How does a binder grip a helical surface where greasy side chains lie right beside charged ones? It has to cover the first kind without stranding the second away from water. That is the problem posed by our target, a PF12512 family protein from Burkholderiaceae, and our binder is a nanobody. Every structure and binding effect you will meet here is predicted, and none is measured.

Here is the target: MPDISIEQLEAAINIWRNRKPSPEGSDQAPALCAEARALADVYGTMIFKRLVTVDTATFNEVQTAAYAAATPERYA

And here is the starting nanobody: QVQLQESGGGLVQPGGSLRLSCAASGRLSLTDSASWFRQAPGKEREFVAVAIWLADKTFYADSVQGRFTVSRDDAKNTVYLQMNSLKPEDTAVYYCAILRVLSSGRFGDYWGQGTQVTVSS

Predicted structure:
């Protein structure tokens, strides 16, 4: 599926945050794991440009792998 | 559902500084994005800044780059806009906004009522 929604991207980021969480209650800013960071870069661009979907064909290798590993097994 | 209240506006001379606050009544999360817009009389509302905390990125309009800084205090559930080296061109009503991704895959926009900033000698 070439297009995903920003909600799907946020969910994938949250999956990685739960797998590799940053320390809670710290004075330091939360640190995202490499997979969450890669997806968050796409997410940040979408928020800035007010985009509601993105074509996964535009993902780099890290983004593609990170999203695939976070998506549900089932699909159309 | 987030209710926002801006404060900290006022009258200031050119070159002065102000810090605007945006207090949220609902809990803000890391995935919420905070932005500031401004609107001068007779003009369209214009982007000032956005902080995208999940991405650890902040963007500024060219006209304010290097003079304005967005920050937040998670314990106080409050977003700030530090405005330095103010110019008469910065005179406007400043609005805080929260952008939240909804379960429908669309954006939820939550806006404050605005705070007036006037830069005049």

Numbering runs sequentially along each chain, not by an antibody scheme. Every substitution is in the binder, and each mutant is built on and compared with the best design so far, the incumbent.

We begin with V101F, in CDR3, where the valine rests against the target's Ile6 and Glu7. With this substitution, the binder is predicted to bind less readily. No reliable pose emerges, though a ring may simply be too large here.

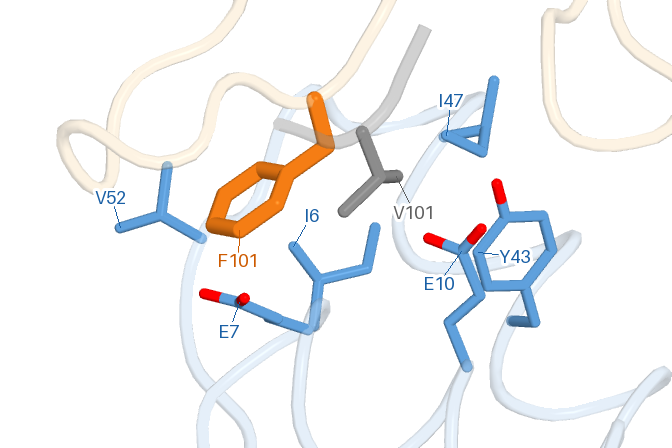
V101F near the target's Ile6 and Glu7, with the old side chain gray, the new one orange and target residues blue. These views use one predicted model apiece and draw its polar contacts as dashes; the discussion ignores those that don't recur across predictions.

Now take L30V, L54P and F107R. The binder's Leu30 touches target Arg17, and its Leu54 meets Ile13 and Tyr43. Its Phe107 lies against five target residues: Ile6, Ile47, Arg50, Leu51 and Val52. This mutant is expected to underperform the incumbent. Its placement is uncertain, but a positive charge in a greasy patch, next to the target's own arginine, is one suspect.

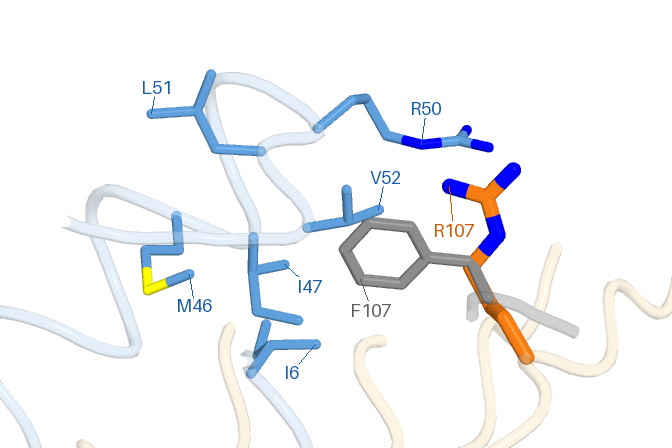
F107R, laid onto the earlier pose, among target Ile6, Ile47, Arg50, Leu51 and Val52.

Suppose those same three positions, with those same partners, receive L30I, L54W and F107I. The modelled interface is plausibly less stable, and has no convincing geometry. All three remain hydrophobic, so shape may matter as well as greasiness.

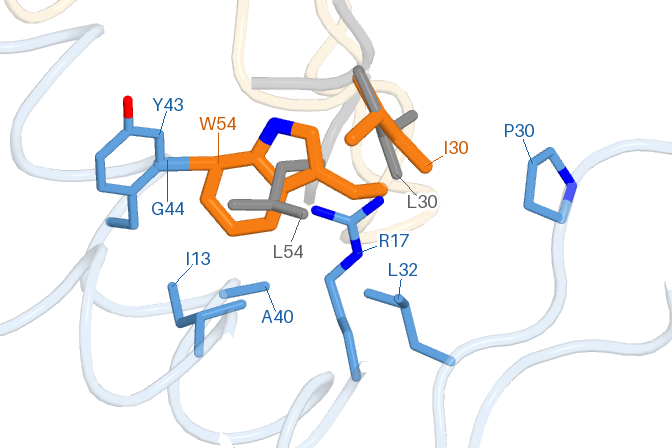
L54W and L30I beside target Ile13, Arg17 and Tyr43.

Next, F59H and F107S replace two rings, one lying on the target's Phe48 and the other in the patch around its Ile6 and Ile47. The computed verdict is impaired binding. There is no trustworthy pose, and either loss of nonpolar surface could be responsible.

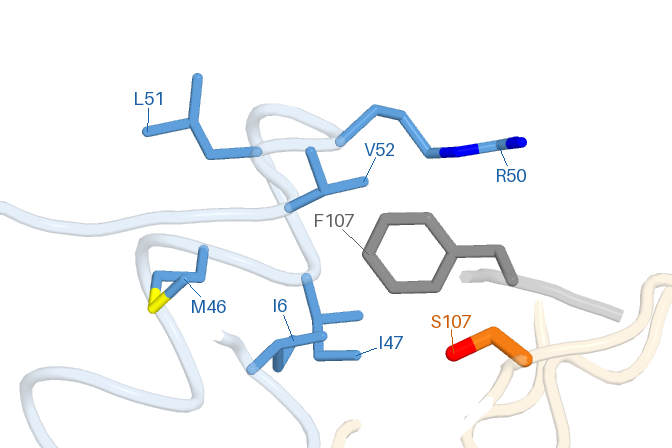
F107S on the earlier pose, with target Ile6, Ile47 and Val52.

L99W, V101K and F107L all fall in CDR3. Leu99 packs against target Ile47 and Arg50, while Val101 and Phe107 share target Ile6. We predict that this mutant binds less readily. The model cannot place it confidently, and we cannot separate the effects of added bulk, added charge and a missing ring.

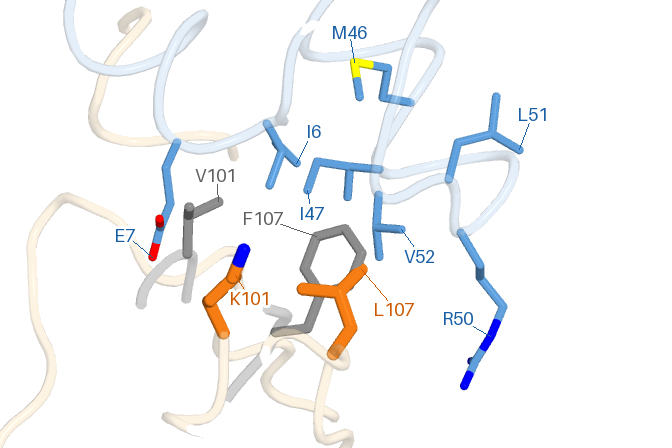
F107L and V101K near target Ile6, Glu7 and Ile47.

What about F107S alone, removing just the ring that spans target Ile6, Ile47, Arg50, Leu51 and Val52? It is expected to trail the incumbent. Again no pose is dependable, but now one substitution is accountable. Serine is probably too small and polar to cover that patch.

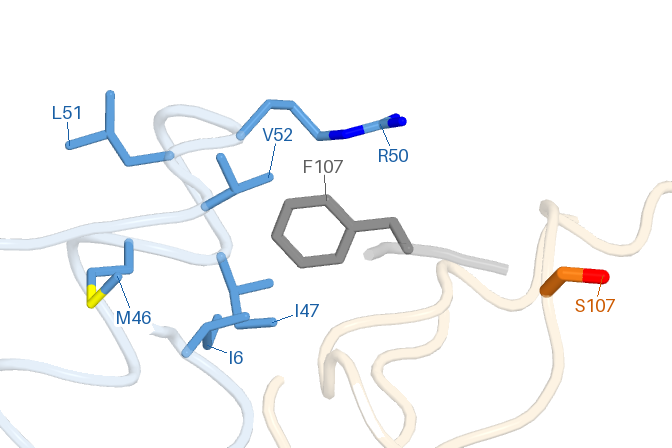
F107S superimposed on the earlier pose, facing target Ile6, Arg50 and Leu51.

Now combine F59I, L99N and F107S, whose original side chains cover the target's Phe48, Ile47 and Arg50, among others. The predicted interface is plausibly less stable, with no settled arrangement. Since the serine is a setback by itself, we learn little about its companions.

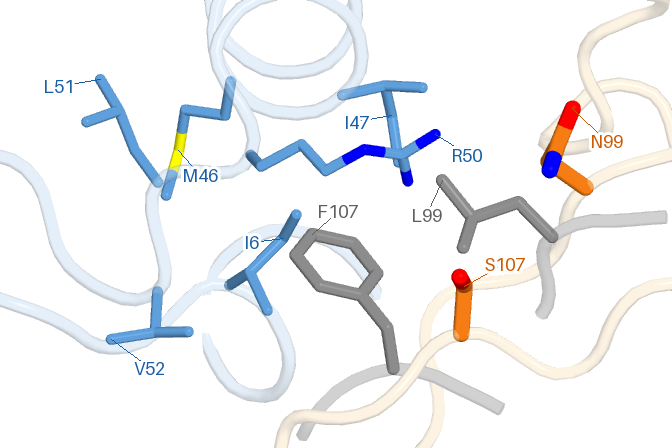
F107S and L99N beside target Ile47 and Arg50.

F107K puts a long, charged side chain where the ring meets target Ile6, Arg50 and their neighbours. The prediction is impairment. Without a firm pose we can only infer that lysine replaces a flat hydrophobic face poorly, and may also be repelled by Arg50.

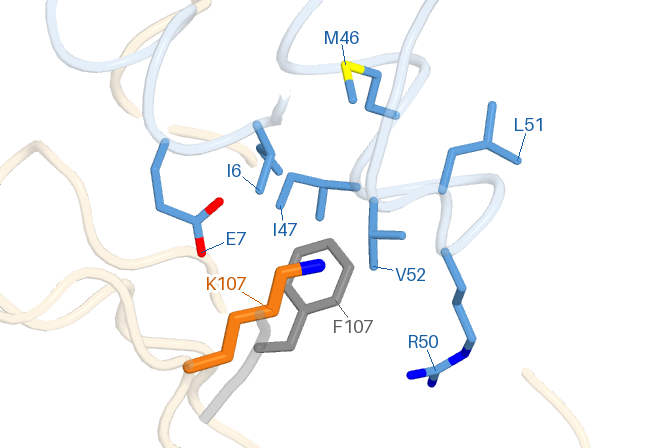
F107K among target Ile6, Ile47, Arg50 and Val52.

Let us turn to T31F in CDR1 and I52V in CDR2. Thr31 touches and hydrogen-bonds to target Glu10, and makes a backbone hydrogen bond with Tyr43. The binder's Ile52 sits on target Tyr43, Gly44 and Ile47. Carrying both substitutions, the binder is predicted to bind more readily, and becomes the incumbent.

Phe31 gives up the bond to Glu10, keeps the backbone bond, and lies across target Glu10, Ile13, Asn14 and Tyr43. The valine retains the isoleucine's partners. Meanwhile, binder Leu54 gains target Leu32 and Ala40, and binder Phe59 gains Gly44. Broader packing may outweigh one hydrogen bond, though this pair cannot tell us how to divide the credit.

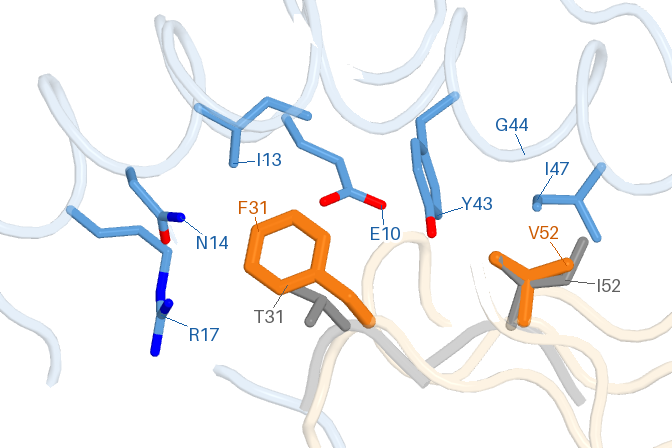
T31F and I52V with target Glu10, Ile13, Asn14, Tyr43 and Ile47.

On that background come L30I, L54I and L99Q. The binder's Leu30 now touches target Arg17 and Pro30; Leu54 touches Ile13, Leu32, Ala40 and Tyr43; and Leu99 touches Ile47 and Arg50. This mutant is expected to fall behind the incumbent. Ile30 makes no lasting contact, Ile54 trades Leu32 and Ala40 for Arg17, and Gln99 only grazes the leucine's partners. Thinner packing at any of these places could explain it.

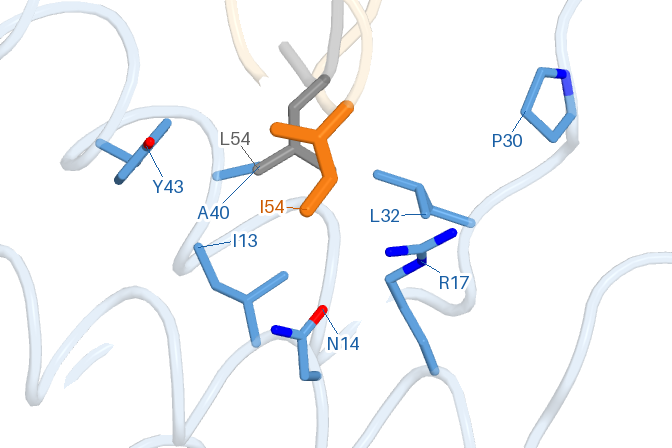
L54I near target Ile13, Arg17, Leu32, Ala40 and Tyr43.

Consider S33M, in CDR1, where the serine scarcely reaches the target's Ile47. The modelled interface is plausibly more stable, and we keep the substitution. Methionine settles on both Ile47 and Phe48 of the target, so its long, flexible side chain probably covers nonpolar surface that serine left open. Elsewhere, binder Val101 regains target Glu7, while binder Phe47, Val52 and Ala55 lose target Phe48, Tyr43 and Ala40, respectively.

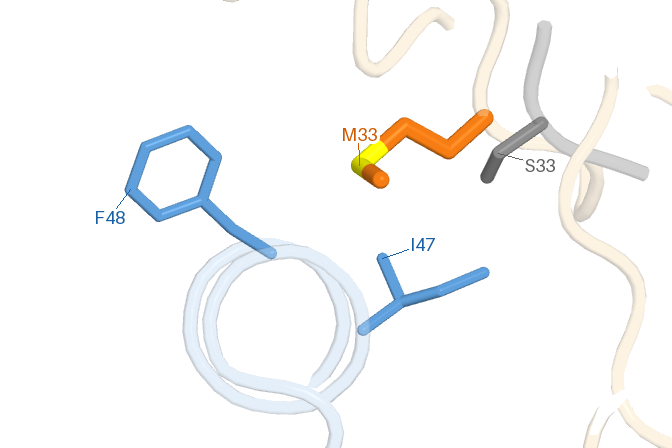
S33M beside target Ile47 and Phe48.

Next we have W53H, L54I and S103H. The binder's Trp53 has no consistent partner, Leu54 lies on target Ile13, Leu32, Ala40 and Tyr43, and Ser103 brushes Glu7. The computed verdict is improvement, so all three go forward.

His53 meets Ala29 and Pro30 in a target loop, Ile54 keeps every partner but Leu32, and His103 remains marginal. Binder Leu30 recovers target Arg17, while Phe31 loses its backbone bond to Tyr43. The smaller ring at 53 may fit that loop better, but it is not tested alone. Notice that L54I has now appeared in both a losing and a winning combination.

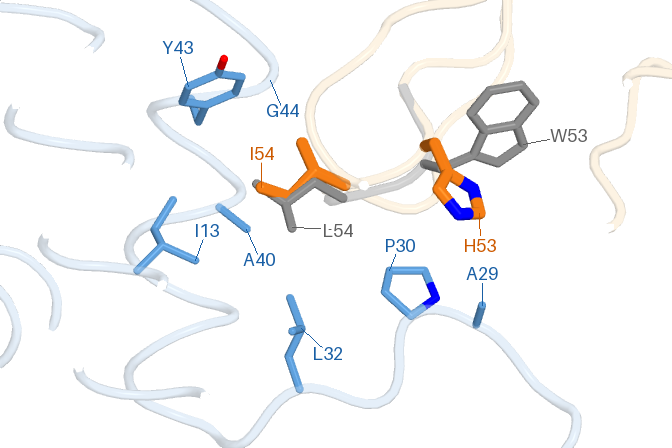
L54I and W53H with target Ile13, Ala29, Pro30, Ala40 and Tyr43.

Now try M33I, S104Y and G105V. Met33 covers target Ile47 and Phe48, while Ser104 and Gly105 each make a backbone hydrogen bond with target Glu7. This binder is predicted to bind far less readily, and no credible pose survives. Isoleucine may lack methionine's reach, or the larger residues may distort the CDR3 backbone.

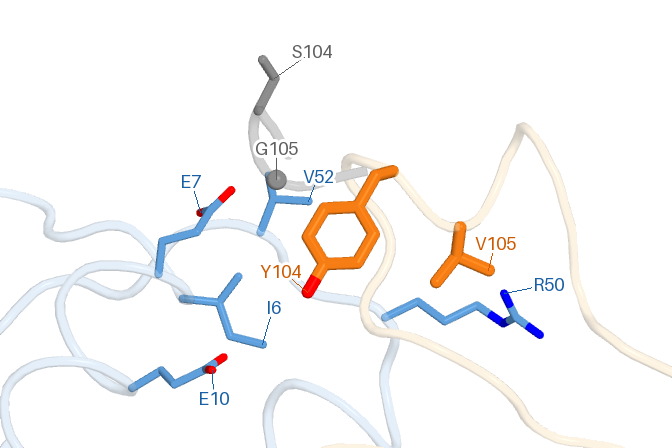
S104Y and G105V, laid onto the earlier pose, near target Ile6, Glu7 and Glu10.

G105I and D109W alter the glycine bonded to target Glu7 and the aspartate that forms a salt bridge with target Arg50. We expect this mutant to underperform the incumbent by a wide margin. Its pose is unresolved, but tryptophan cannot supply the negative charge, and isoleucine may not adopt glycine's backbone angles.

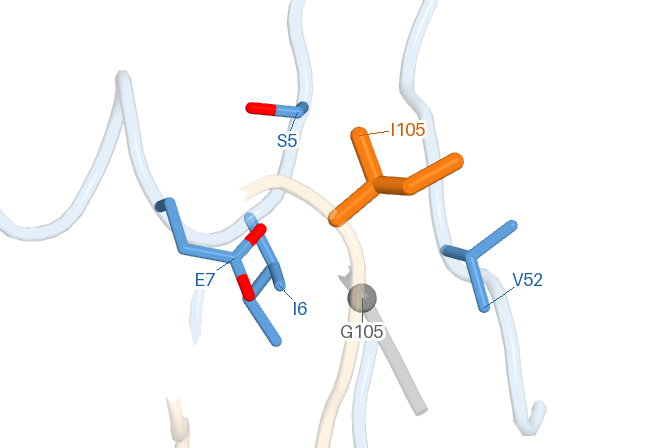
G105I near target Ser5, Ile6 and Glu7.

F31T restores the original threonine in place of the ring covering target Glu10, Ile13, Asn14 and Tyr43. The predicted interface is plausibly much less stable, and cannot be positioned with confidence. This isolates position 31: the incumbent depends on its phenylalanine, probably because threonine cannot span that surface.

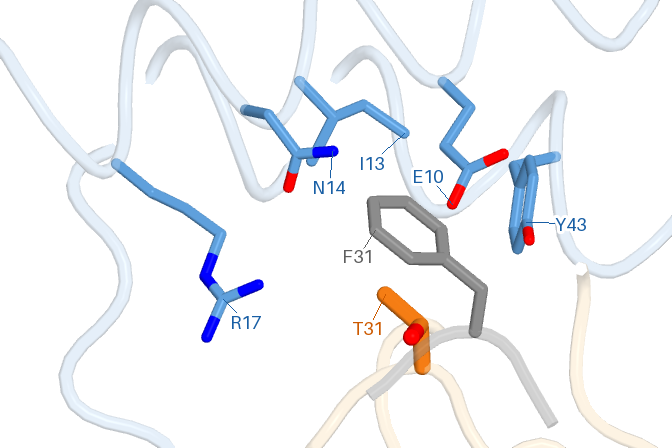
F31T facing target Glu10, Ile13, Asn14 and Tyr43.

Take V50L and G105L, where the valine touches target Phe48 and the glycine backbone bonds to target Glu7. The computed verdict is severe impairment. With no clear pose, we can only suspect crowding at either position.

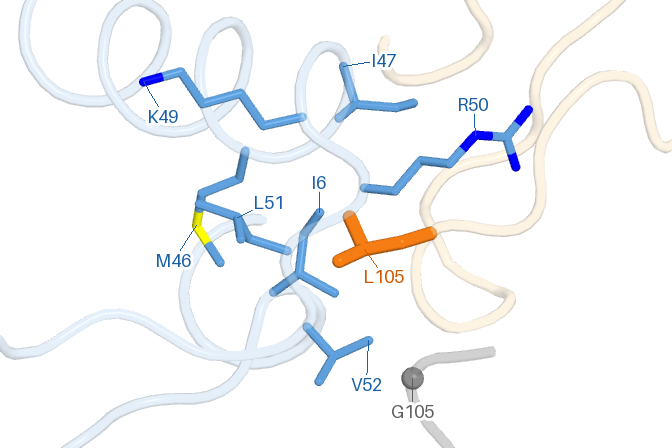
G105L on the earlier pose, near target Ile6, Arg50 and Val52.

Our best design therefore carries T31F, S33M, I52V, W53H, L54I and S103H. It is predicted to bind far better than the starting nanobody, although confidence in its interface is only moderate.

Here is its sequence: QVQLQESGGGLVQPGGSLRLSCAASGRLSLFDMASWFRQAPGKEREFVAVAVHIADKTFYADSVQGRFTVSRDDAKNTVYLQMNSLKPEDTAVYYCAILRVLHSGRFGDYWGQGTQVTVSS

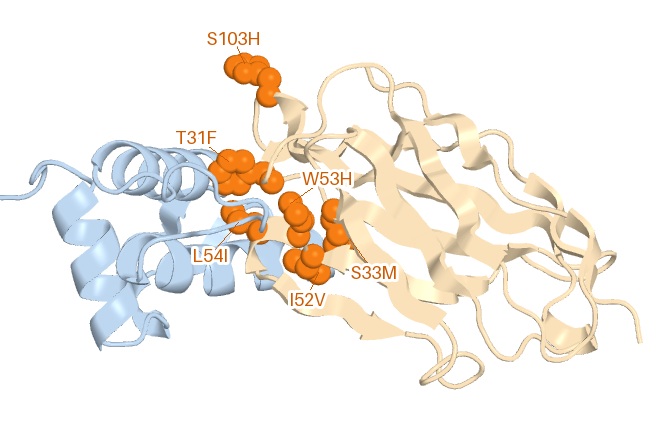
The final complex, with the target pale blue, the binder pale orange and side chains that differ from the start as orange spheres.

So what does this target want? The predictions favor broad hydrophobic coverage. The firmest evidence is for the binder's Phe31 over target Glu10, Ile13, Asn14 and Tyr43, its Met33 on Ile47 and Phe48, and its Phe107 in the patch formed by Ile6, Ile47, Arg50, Leu51 and Val52. They also favor valine over phenylalanine at binder position 101.

The rest is less certain, because those substitutions come in groups. The favored binder has aliphatic side chains at 30, 50, 52, 54 and 99, phenylalanine at 59, and histidine at 53 against the target's loop. It answers target Glu7 with the backbone of Ser104 and Gly105, and target Arg50 with Asp109.

The predictions argue against threonine at 31 and against small polar or positively charged residues at 107. Be wary, too, of enlarging Gly105: every mutant that does so is modelled as far worse, though each also carries another substitution.